Reshaping a minibinder for the heme-degrading monooxygenase HmoA

The surface the binder covered on HmoA, a heme-degrading monooxygenase from Actinomycetes, combined a helical stretch, several beta strands and nearby loops. It mixed charged side chains with histidines and hydrophobic patches.

The target sequence, possibly one domain of the protein: MPSALFPDLAAPGTWVIGTRYADSPDRQQALVNDELALLEPQPVGLAAVSWFLSTDGETVLTLARWDDDAEVPSAGPPRYRLYRSLAEERETRVPGCLITAAFDVDGPERQRSFTDAVIAAQPREGGHPGAISAHFLHSVDGSRVLLYTEWTSAEAHQEAAEAGDHDQGHELFSGTPGVRLTHGGRFRLYRTLR

The starting binder, 81 residues long: SREELEELEREARRILRQMYDAEGDDERFDRLLDRFERVVRRMPNSDRLLRFLDRYKDDREGRAALLAFLFFYFDFFFFPA

Every structure and binding effect described here was a computational prediction, not a measurement. At each step, a script made substitutions in the best binder so far, called the parent.

The first step changed arginine 2 to glutamate and leucine 5 to arginine, and predicted affinity showed no real departure from the parent's. Both sat in the binder's first helix. Losing Arg2 removed a positive charge near the target's Arg188, but the new Arg5, while resting against the target's Gln158, put one near its Arg186. One repulsion may have replaced another, and the parent stayed.

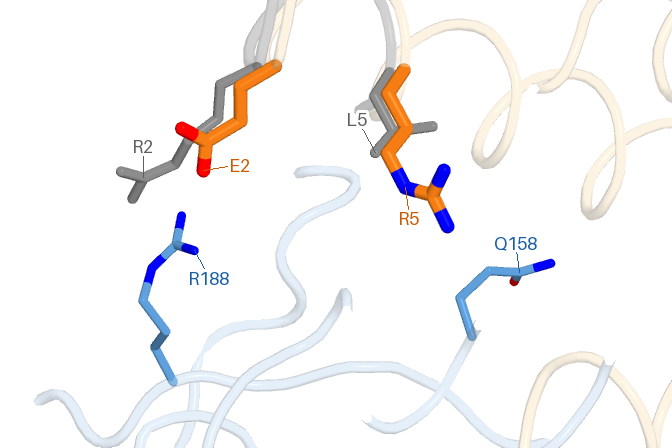
Arginine 2 to glutamate and leucine 5 to arginine near target Gln158 and Arg188, with old side chains gray, new ones orange and target residues blue. These views use one predicted model apiece and draw its polar contacts as dashes; a bond that most other predictions lack is treated as absent in the text.

Changing tyrosine 20 to tryptophan and arginine 48 to lysine gave a variant expected to match the parent. In the first helix, Trp20 gave up a hydrogen bond to the target's Arg180 and only grazed its Leu181. In the third, Lys48 preserved most of arginine's hydrogen bonding to the target backbone around Ala163, suggesting that either long, positive side chain could serve. Neither was kept.

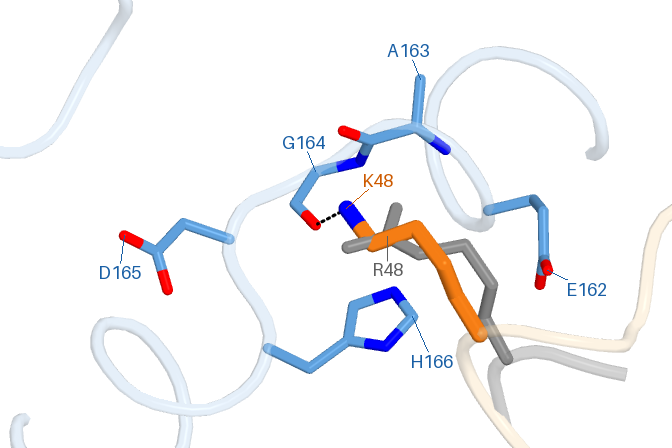
Arginine 48 to lysine beside target Glu162 through His166.

With phenylalanine 52 changed to glutamine and phenylalanine 72 to tyrosine, predicted binding fell sharply. Phe52, in the third helix, had lain against the target's His166 and His170, and Phe72, in the fourth, against its Phe173. The variant could not be placed reliably, so the cause was unclear, although both substitutions made hydrophobic contact residues more polar.

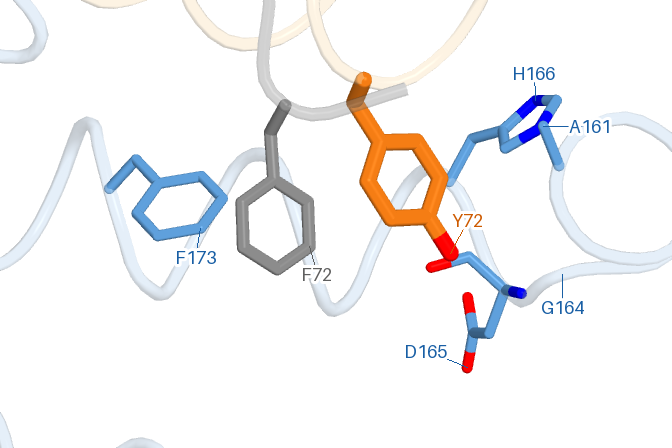
Phenylalanine 72 to tyrosine near target Ala161, His166 and Phe173.

For arginine 17 to alanine with leucine 49 to serine, the affinity prediction was a steep decline, with no trustworthy binding arrangement. Alanine could not reproduce the salt bridge from the first helix to the target's Glu58. Leu49, in the third helix, had hardly reached the target, so it may have mattered more to the binder's own fold.

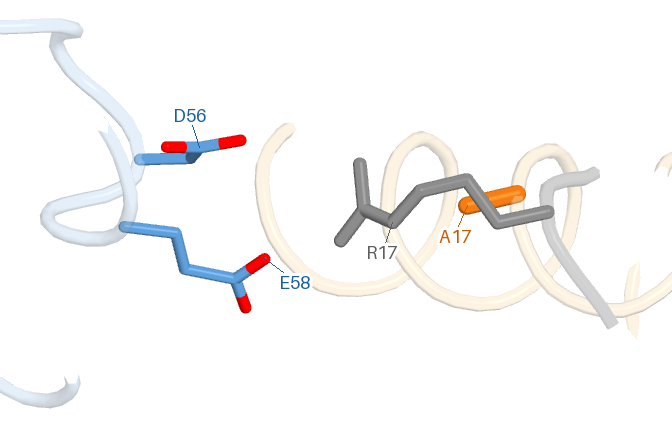
Arginine 17 to alanine near target Asp56 and Glu58, with the variant overlaid on the parent's pose.

Changing arginine 17 to histidine, alanine 68 to asparagine and phenylalanine 76 to glycine gave a variant predicted to outperform the parent by far. Asn68, in the fourth helix, stayed against the target's Phe173 and added hydrogen bonds to the backbone of its Val179 and Leu181. An amide suits such exposed strand backbone because it can both donate and accept hydrogen bonds.

Gly76, in the binder's tail, gave up contact with the target's Val118 and Leu147 but kept a backbone hydrogen bond to its His157. The binder's Phe72 now reached the target's Phe103, perhaps helped by the freed space. His17 lost the salt bridge to the target's Glu58, which was evidently dispensable here. No single substitution could be credited, and all three entered the new parent.

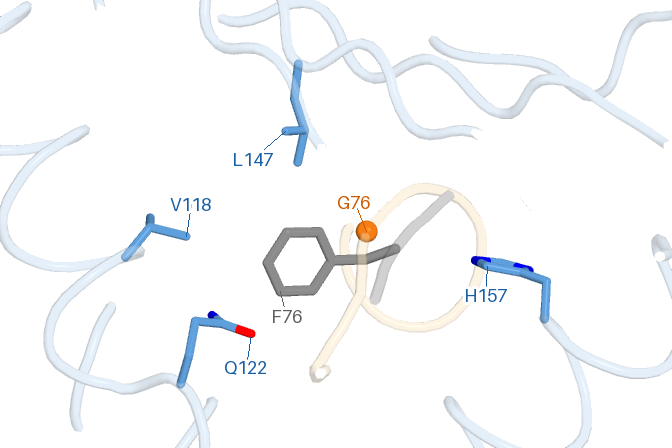
Phenylalanine 76 to glycine among target Val118, Gln122, Leu147 and His157.

With leucine 67 changed to threonine and proline 80 to glycine, modelled binding rose. Position 67, in the fourth helix, had no lasting target contact either way. Gly80 brushed slightly more of the target loop from Pro123 to His128. A more flexible tail may have settled more easily, but the contacts did not clearly explain the gain. Both were carried forward.

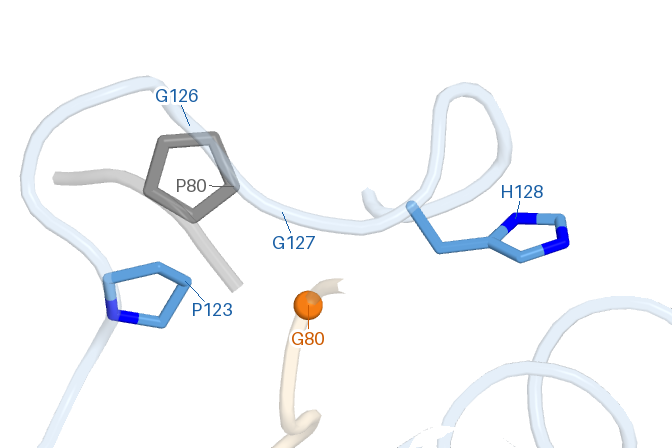
Proline 80 to glycine beside target Pro123, Gly126, Gly127 and His128, with the old binder overlaid on the new pose.

For arginine 2 to glutamate with phenylalanine 52 to tyrosine, computed affinity improved on the parent's. Tyr52 kept its ring against the target's His166 and His170 and added a hydrogen bond to His170, a partner suited to both ring and hydroxyl. Glu2 gave up a salt bridge to the target's Glu155 but removed a positive charge near its Arg186 and Arg188. The binder's Phe79 also gained contact with the target's Trp151. Either substitution could have helped, and both were kept.

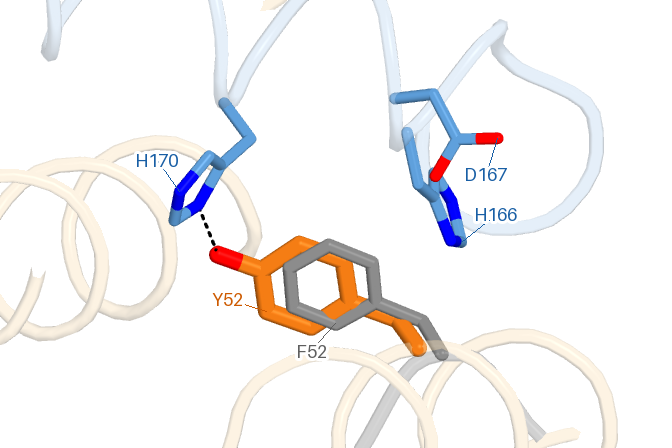
Phenylalanine 52 to tyrosine beside target His166, Asp167 and His170.

Changing tyrosine 20 to phenylalanine and leucine 49 to tyrosine left the parent much the better binder in the prediction. Phe20 still lay against the target's Arg180 but lost the hydrogen bond to its Leu181 backbone, while Tyr49 found no lasting partner. The binder shifted, and its Glu6 let go of the target's Thr55 and Arg186. Since tryptophan had been tolerated at position 20 earlier, crowding at 49 was also a plausible cause.

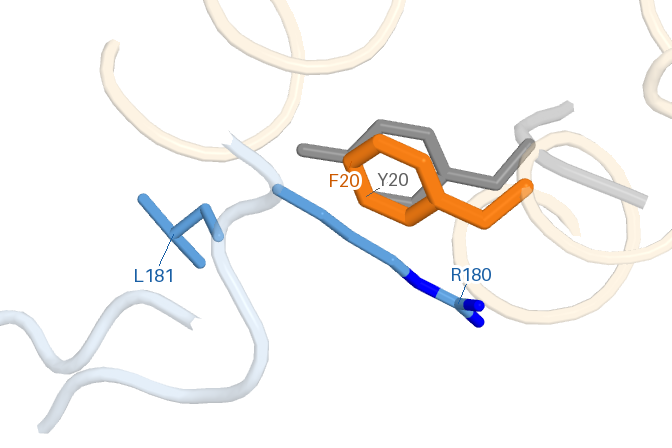
Tyrosine 20 to phenylalanine beside target Arg180 and Leu181.

With glutamate 6 changed to histidine and tyrosine 73 to phenylalanine, predicted binding dropped steeply. In the first helix, His6 lost the hydrogen bond to the target's Thr55 and the salt bridge to its Arg186. In the fourth, Phe73 kept the ring contacts but could not hydrogen bond to the target's Glu162. The binder's Asn45 also lost its hold on the target's Gln158 and Glu162. Ring contact apparently could not make up for these polar losses.

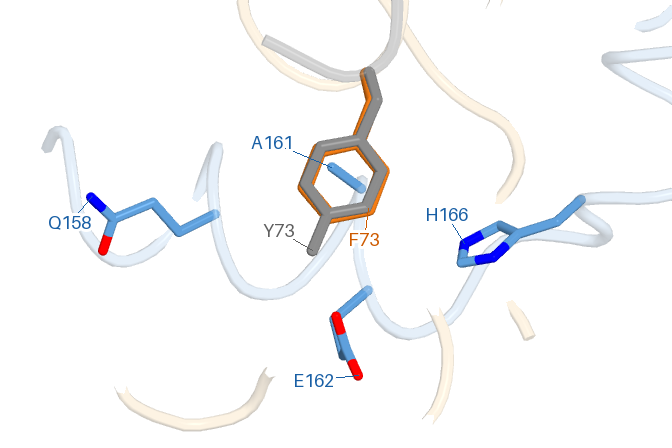
Tyrosine 73 to phenylalanine among target Gln158, Ala161, Glu162 and His166.

For histidine 17 to aspartate, tyrosine 52 to phenylalanine and phenylalanine 78 to proline, the forecast was a decline in affinity. Asp17 made no persistent contact, and Phe52 lost the hydrogen bond to the target's His170. In the tail, Pro78 traded the target's Ala121 and Gly169 for its Trp151 and Ala160. The binder's Phe79 lost backbone hydrogen bonds to the target's Gln122 and His128, possibly because proline constrained the chain.

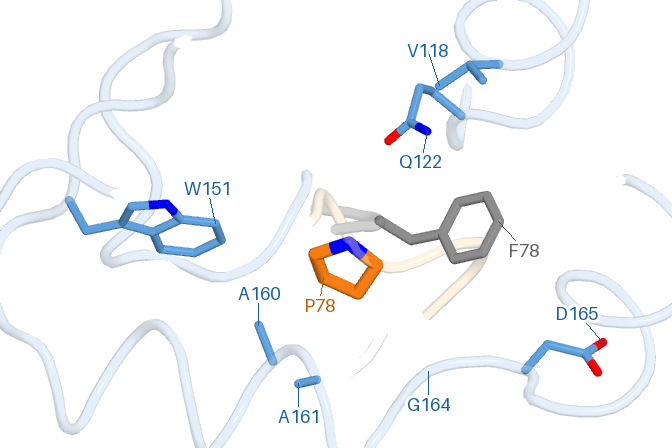
Phenylalanine 78 to proline near target Gln122, Trp151 and Ala160.

Changing tyrosine 20 to glutamate, leucine 66 to tyrosine and phenylalanine 78 to threonine gave a variant the parent was expected to beat by a wide margin. Glu20 formed a salt bridge with the target's Arg180, and Tyr66, in the fourth helix, met its His170. But the hydrogen bond to the target's Leu181 backbone vanished, and little Thr78 only skimmed the surface. The new contacts seemingly could not replace two aromatic rings.

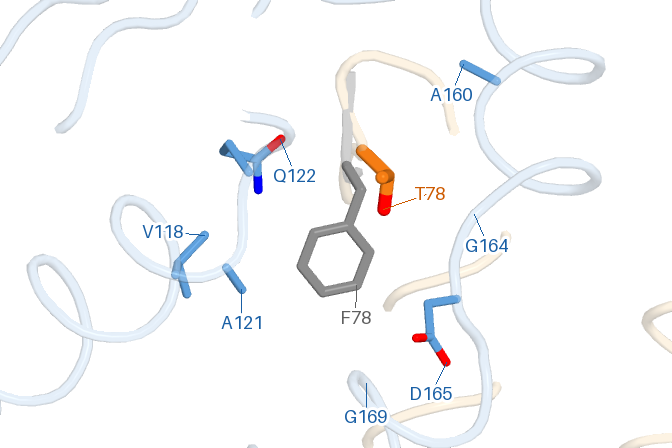
Phenylalanine 78 to threonine near target Ala121, Gln122, Ala160 and Gly169.

With glutamate 2 changed to methionine and phenylalanine 72 to lysine, computed binding fell a long way. Position 2 remained peripheral. Lys72 still touched the target's Phe173 but lost its Phe103, and the binder's Glu6 lost its polar bonds. Placing a charge in such hydrophobic surroundings was probably costly.

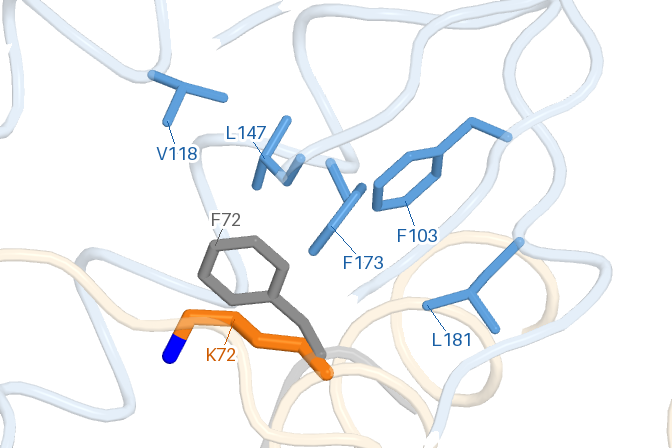
Phenylalanine 72 to lysine among target Phe103, Val118, Leu147, Phe173 and Leu181.

For phenylalanine 69 to leucine with glycine 76 to lysine, predicted affinity declined heavily, and no dependable complex emerged. Phe69, in the fourth helix, had covered the target's His166 and Gly169. Leucine offered no flat ring for that surface, and lysine brought bulk and charge to a spot beside hydrophobic target residues. Either could have been responsible.

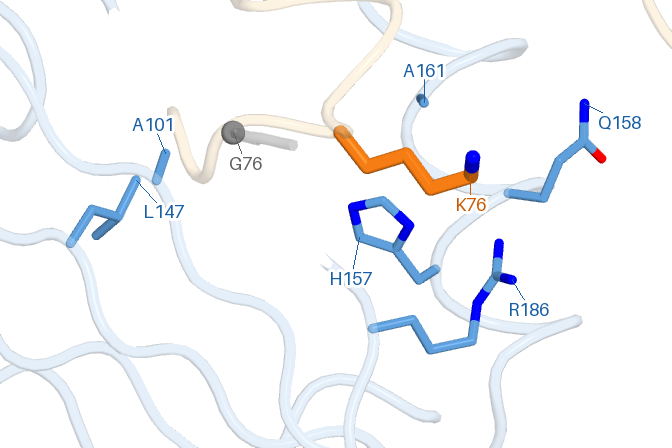
Glycine 76 to lysine near target Ala101, Leu147 and His157, with the variant overlaid on the parent's pose.

Changing tyrosine 73 to isoleucine and glycine 76 to valine left the parent the stronger predicted binder. Ile73 lost the target's Ala161 and Glu162 and scarcely reached its His166. Val76 kept the backbone hydrogen bond to the target's His157 and added contact with its Ala101, but the binder shifted and its Glu6 came loose. The extra contact apparently did not offset the missing tyrosine.

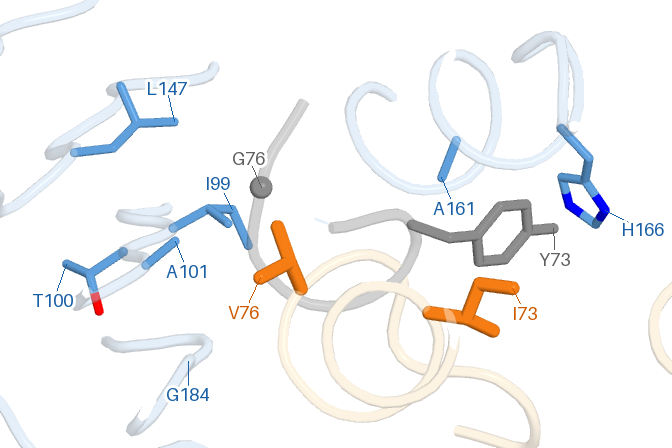
Tyrosine 73 to isoleucine and glycine 76 to valine near target Ala101, Leu147, Ala161 and His166.

With serine 46 changed to alanine and tyrosine 73 to serine, modelled binding plunged, and the binder's placement became uncertain. Ser46, in a loop, had only grazed the target's Glu162. Position 73 was the likelier cause, since serine kept a hydroxyl but lacked tyrosine's reach and ring.

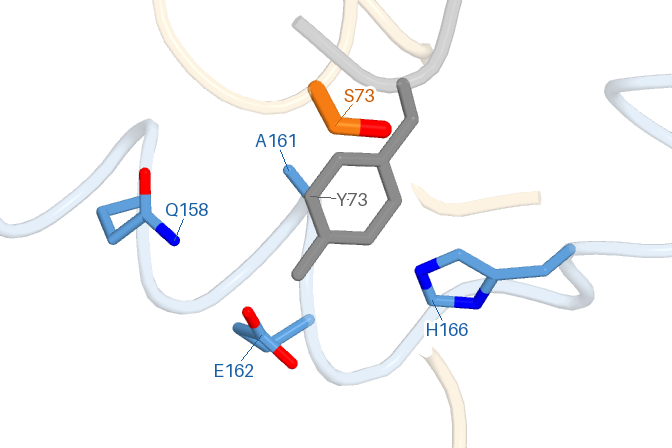
Tyrosine 73 to serine near target Gln158, Ala161, Glu162 and His166.

For tyrosine 56 to leucine with leucine 66 to threonine, expected affinity was far below the parent's, with no reliable docking. Tyr56, in the third helix, had hydrogen bonded to the target's Asp167 and leaned on its His170, and leucine had neither hydroxyl nor ring. Leu66 had little target contact, although replacing it could have unsettled the binder's fold.

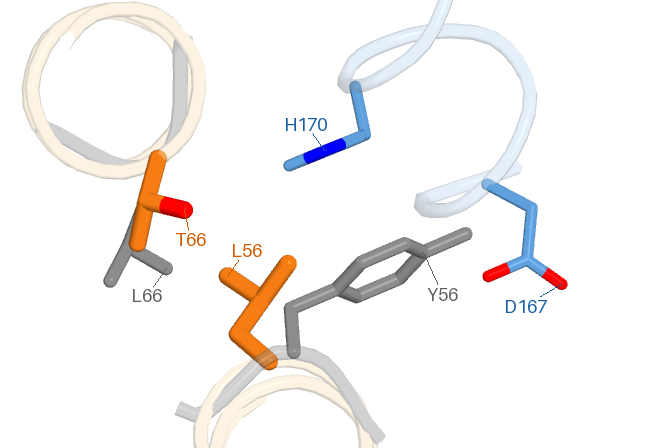
Tyrosine 56 to leucine and leucine 66 to threonine near target Asp167 and His170, with the variant overlaid on the parent's pose.

Changing histidine 17 to aspartate and phenylalanine 72 to leucine gave a variant predicted to trail the parent badly. Position 17 remained marginal. Leu72, like lysine before it, kept the target's Phe173 but missed its Phe103, and the binder's tail lost contacts with the target's Gly169 and His128. Hydrophobicity alone seemed insufficient at 72, though Asp17 may have contributed.

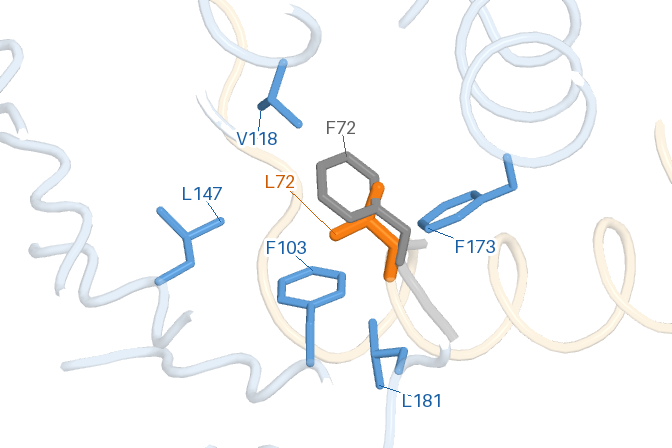
Phenylalanine 72 to leucine among target Phe103, Val118, Leu147, Phe173 and Leu181.

With tyrosine 20 changed to aspartate and alanine 65 to tyrosine, predicted binding fell sharply. Asp20 formed a salt bridge with the target's Arg180 but lost the ring contact and the hydrogen bond to its Leu181. In the fourth helix, Tyr65 met the same target residues as alanine, Phe173 and Ser174, so its bulk bought no new partners. The tail again loosened.

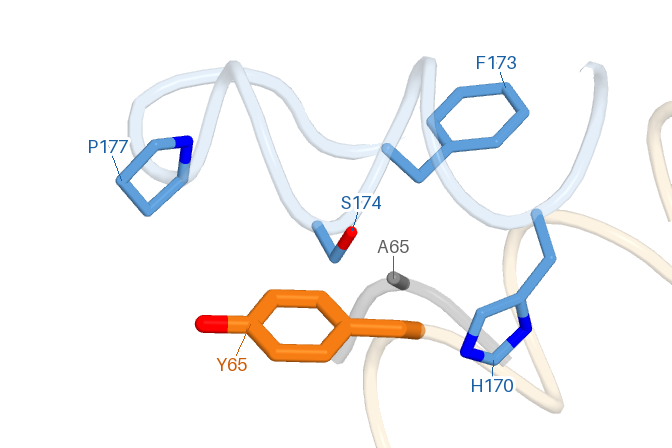
Alanine 65 to tyrosine near target His170, Phe173, Ser174 and Pro177.

The best design overall came from the seventh step, carrying Glu2, His17, Tyr52, Thr67, Asn68, Gly76 and Gly80. It was predicted to bind far better than the starting design, with a confidently modelled interface.

Its sequence: SEEELEELEREARRILHQMYDAEGDDERFDRLLDRFERVVRRMPNSDRLLRYLDRYKDDREGRAALTNFLFFYFDGFFFGA

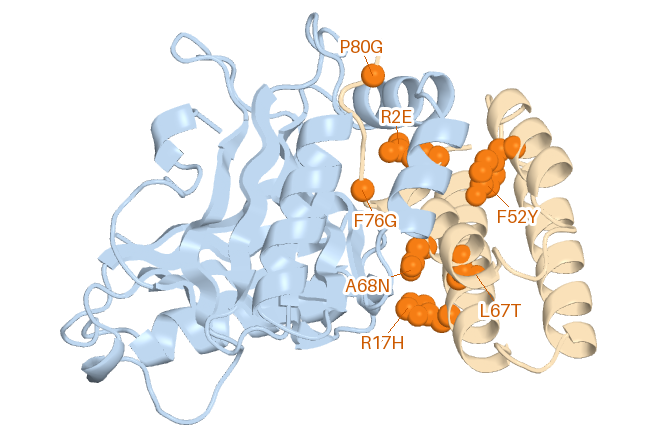
The final complex, with the target pale blue, the binder pale orange and side chains that differ from the start as orange spheres.

Because substitutions came in groups, the preferences at individual positions remained inferences. The predictions favored an aromatic face on the binder's third and fourth helices: Phe72 reaching the target's Phe103 and Phe173, Phe69 over its His166, and Tyr52, Tyr56 and Tyr73 hydrogen bonding to its His170, Asp167 and Glu162, respectively. They also favored Asn68 against the target's strand backbone, and a tail with glycines at 76 and 80 and phenylalanines at 77 to 79.

Around that core, the favored binder had Glu6 paired with the target's Arg186, a long positive side chain at 48, and a ring able to donate a hydrogen bond at 20. The predictions argued against trading interface rings for aliphatic or charged side chains, even for a new salt bridge, against adding bulk at 65 or 76, and against treating leucines 49 and 66 as free to change just because they scarcely met the target.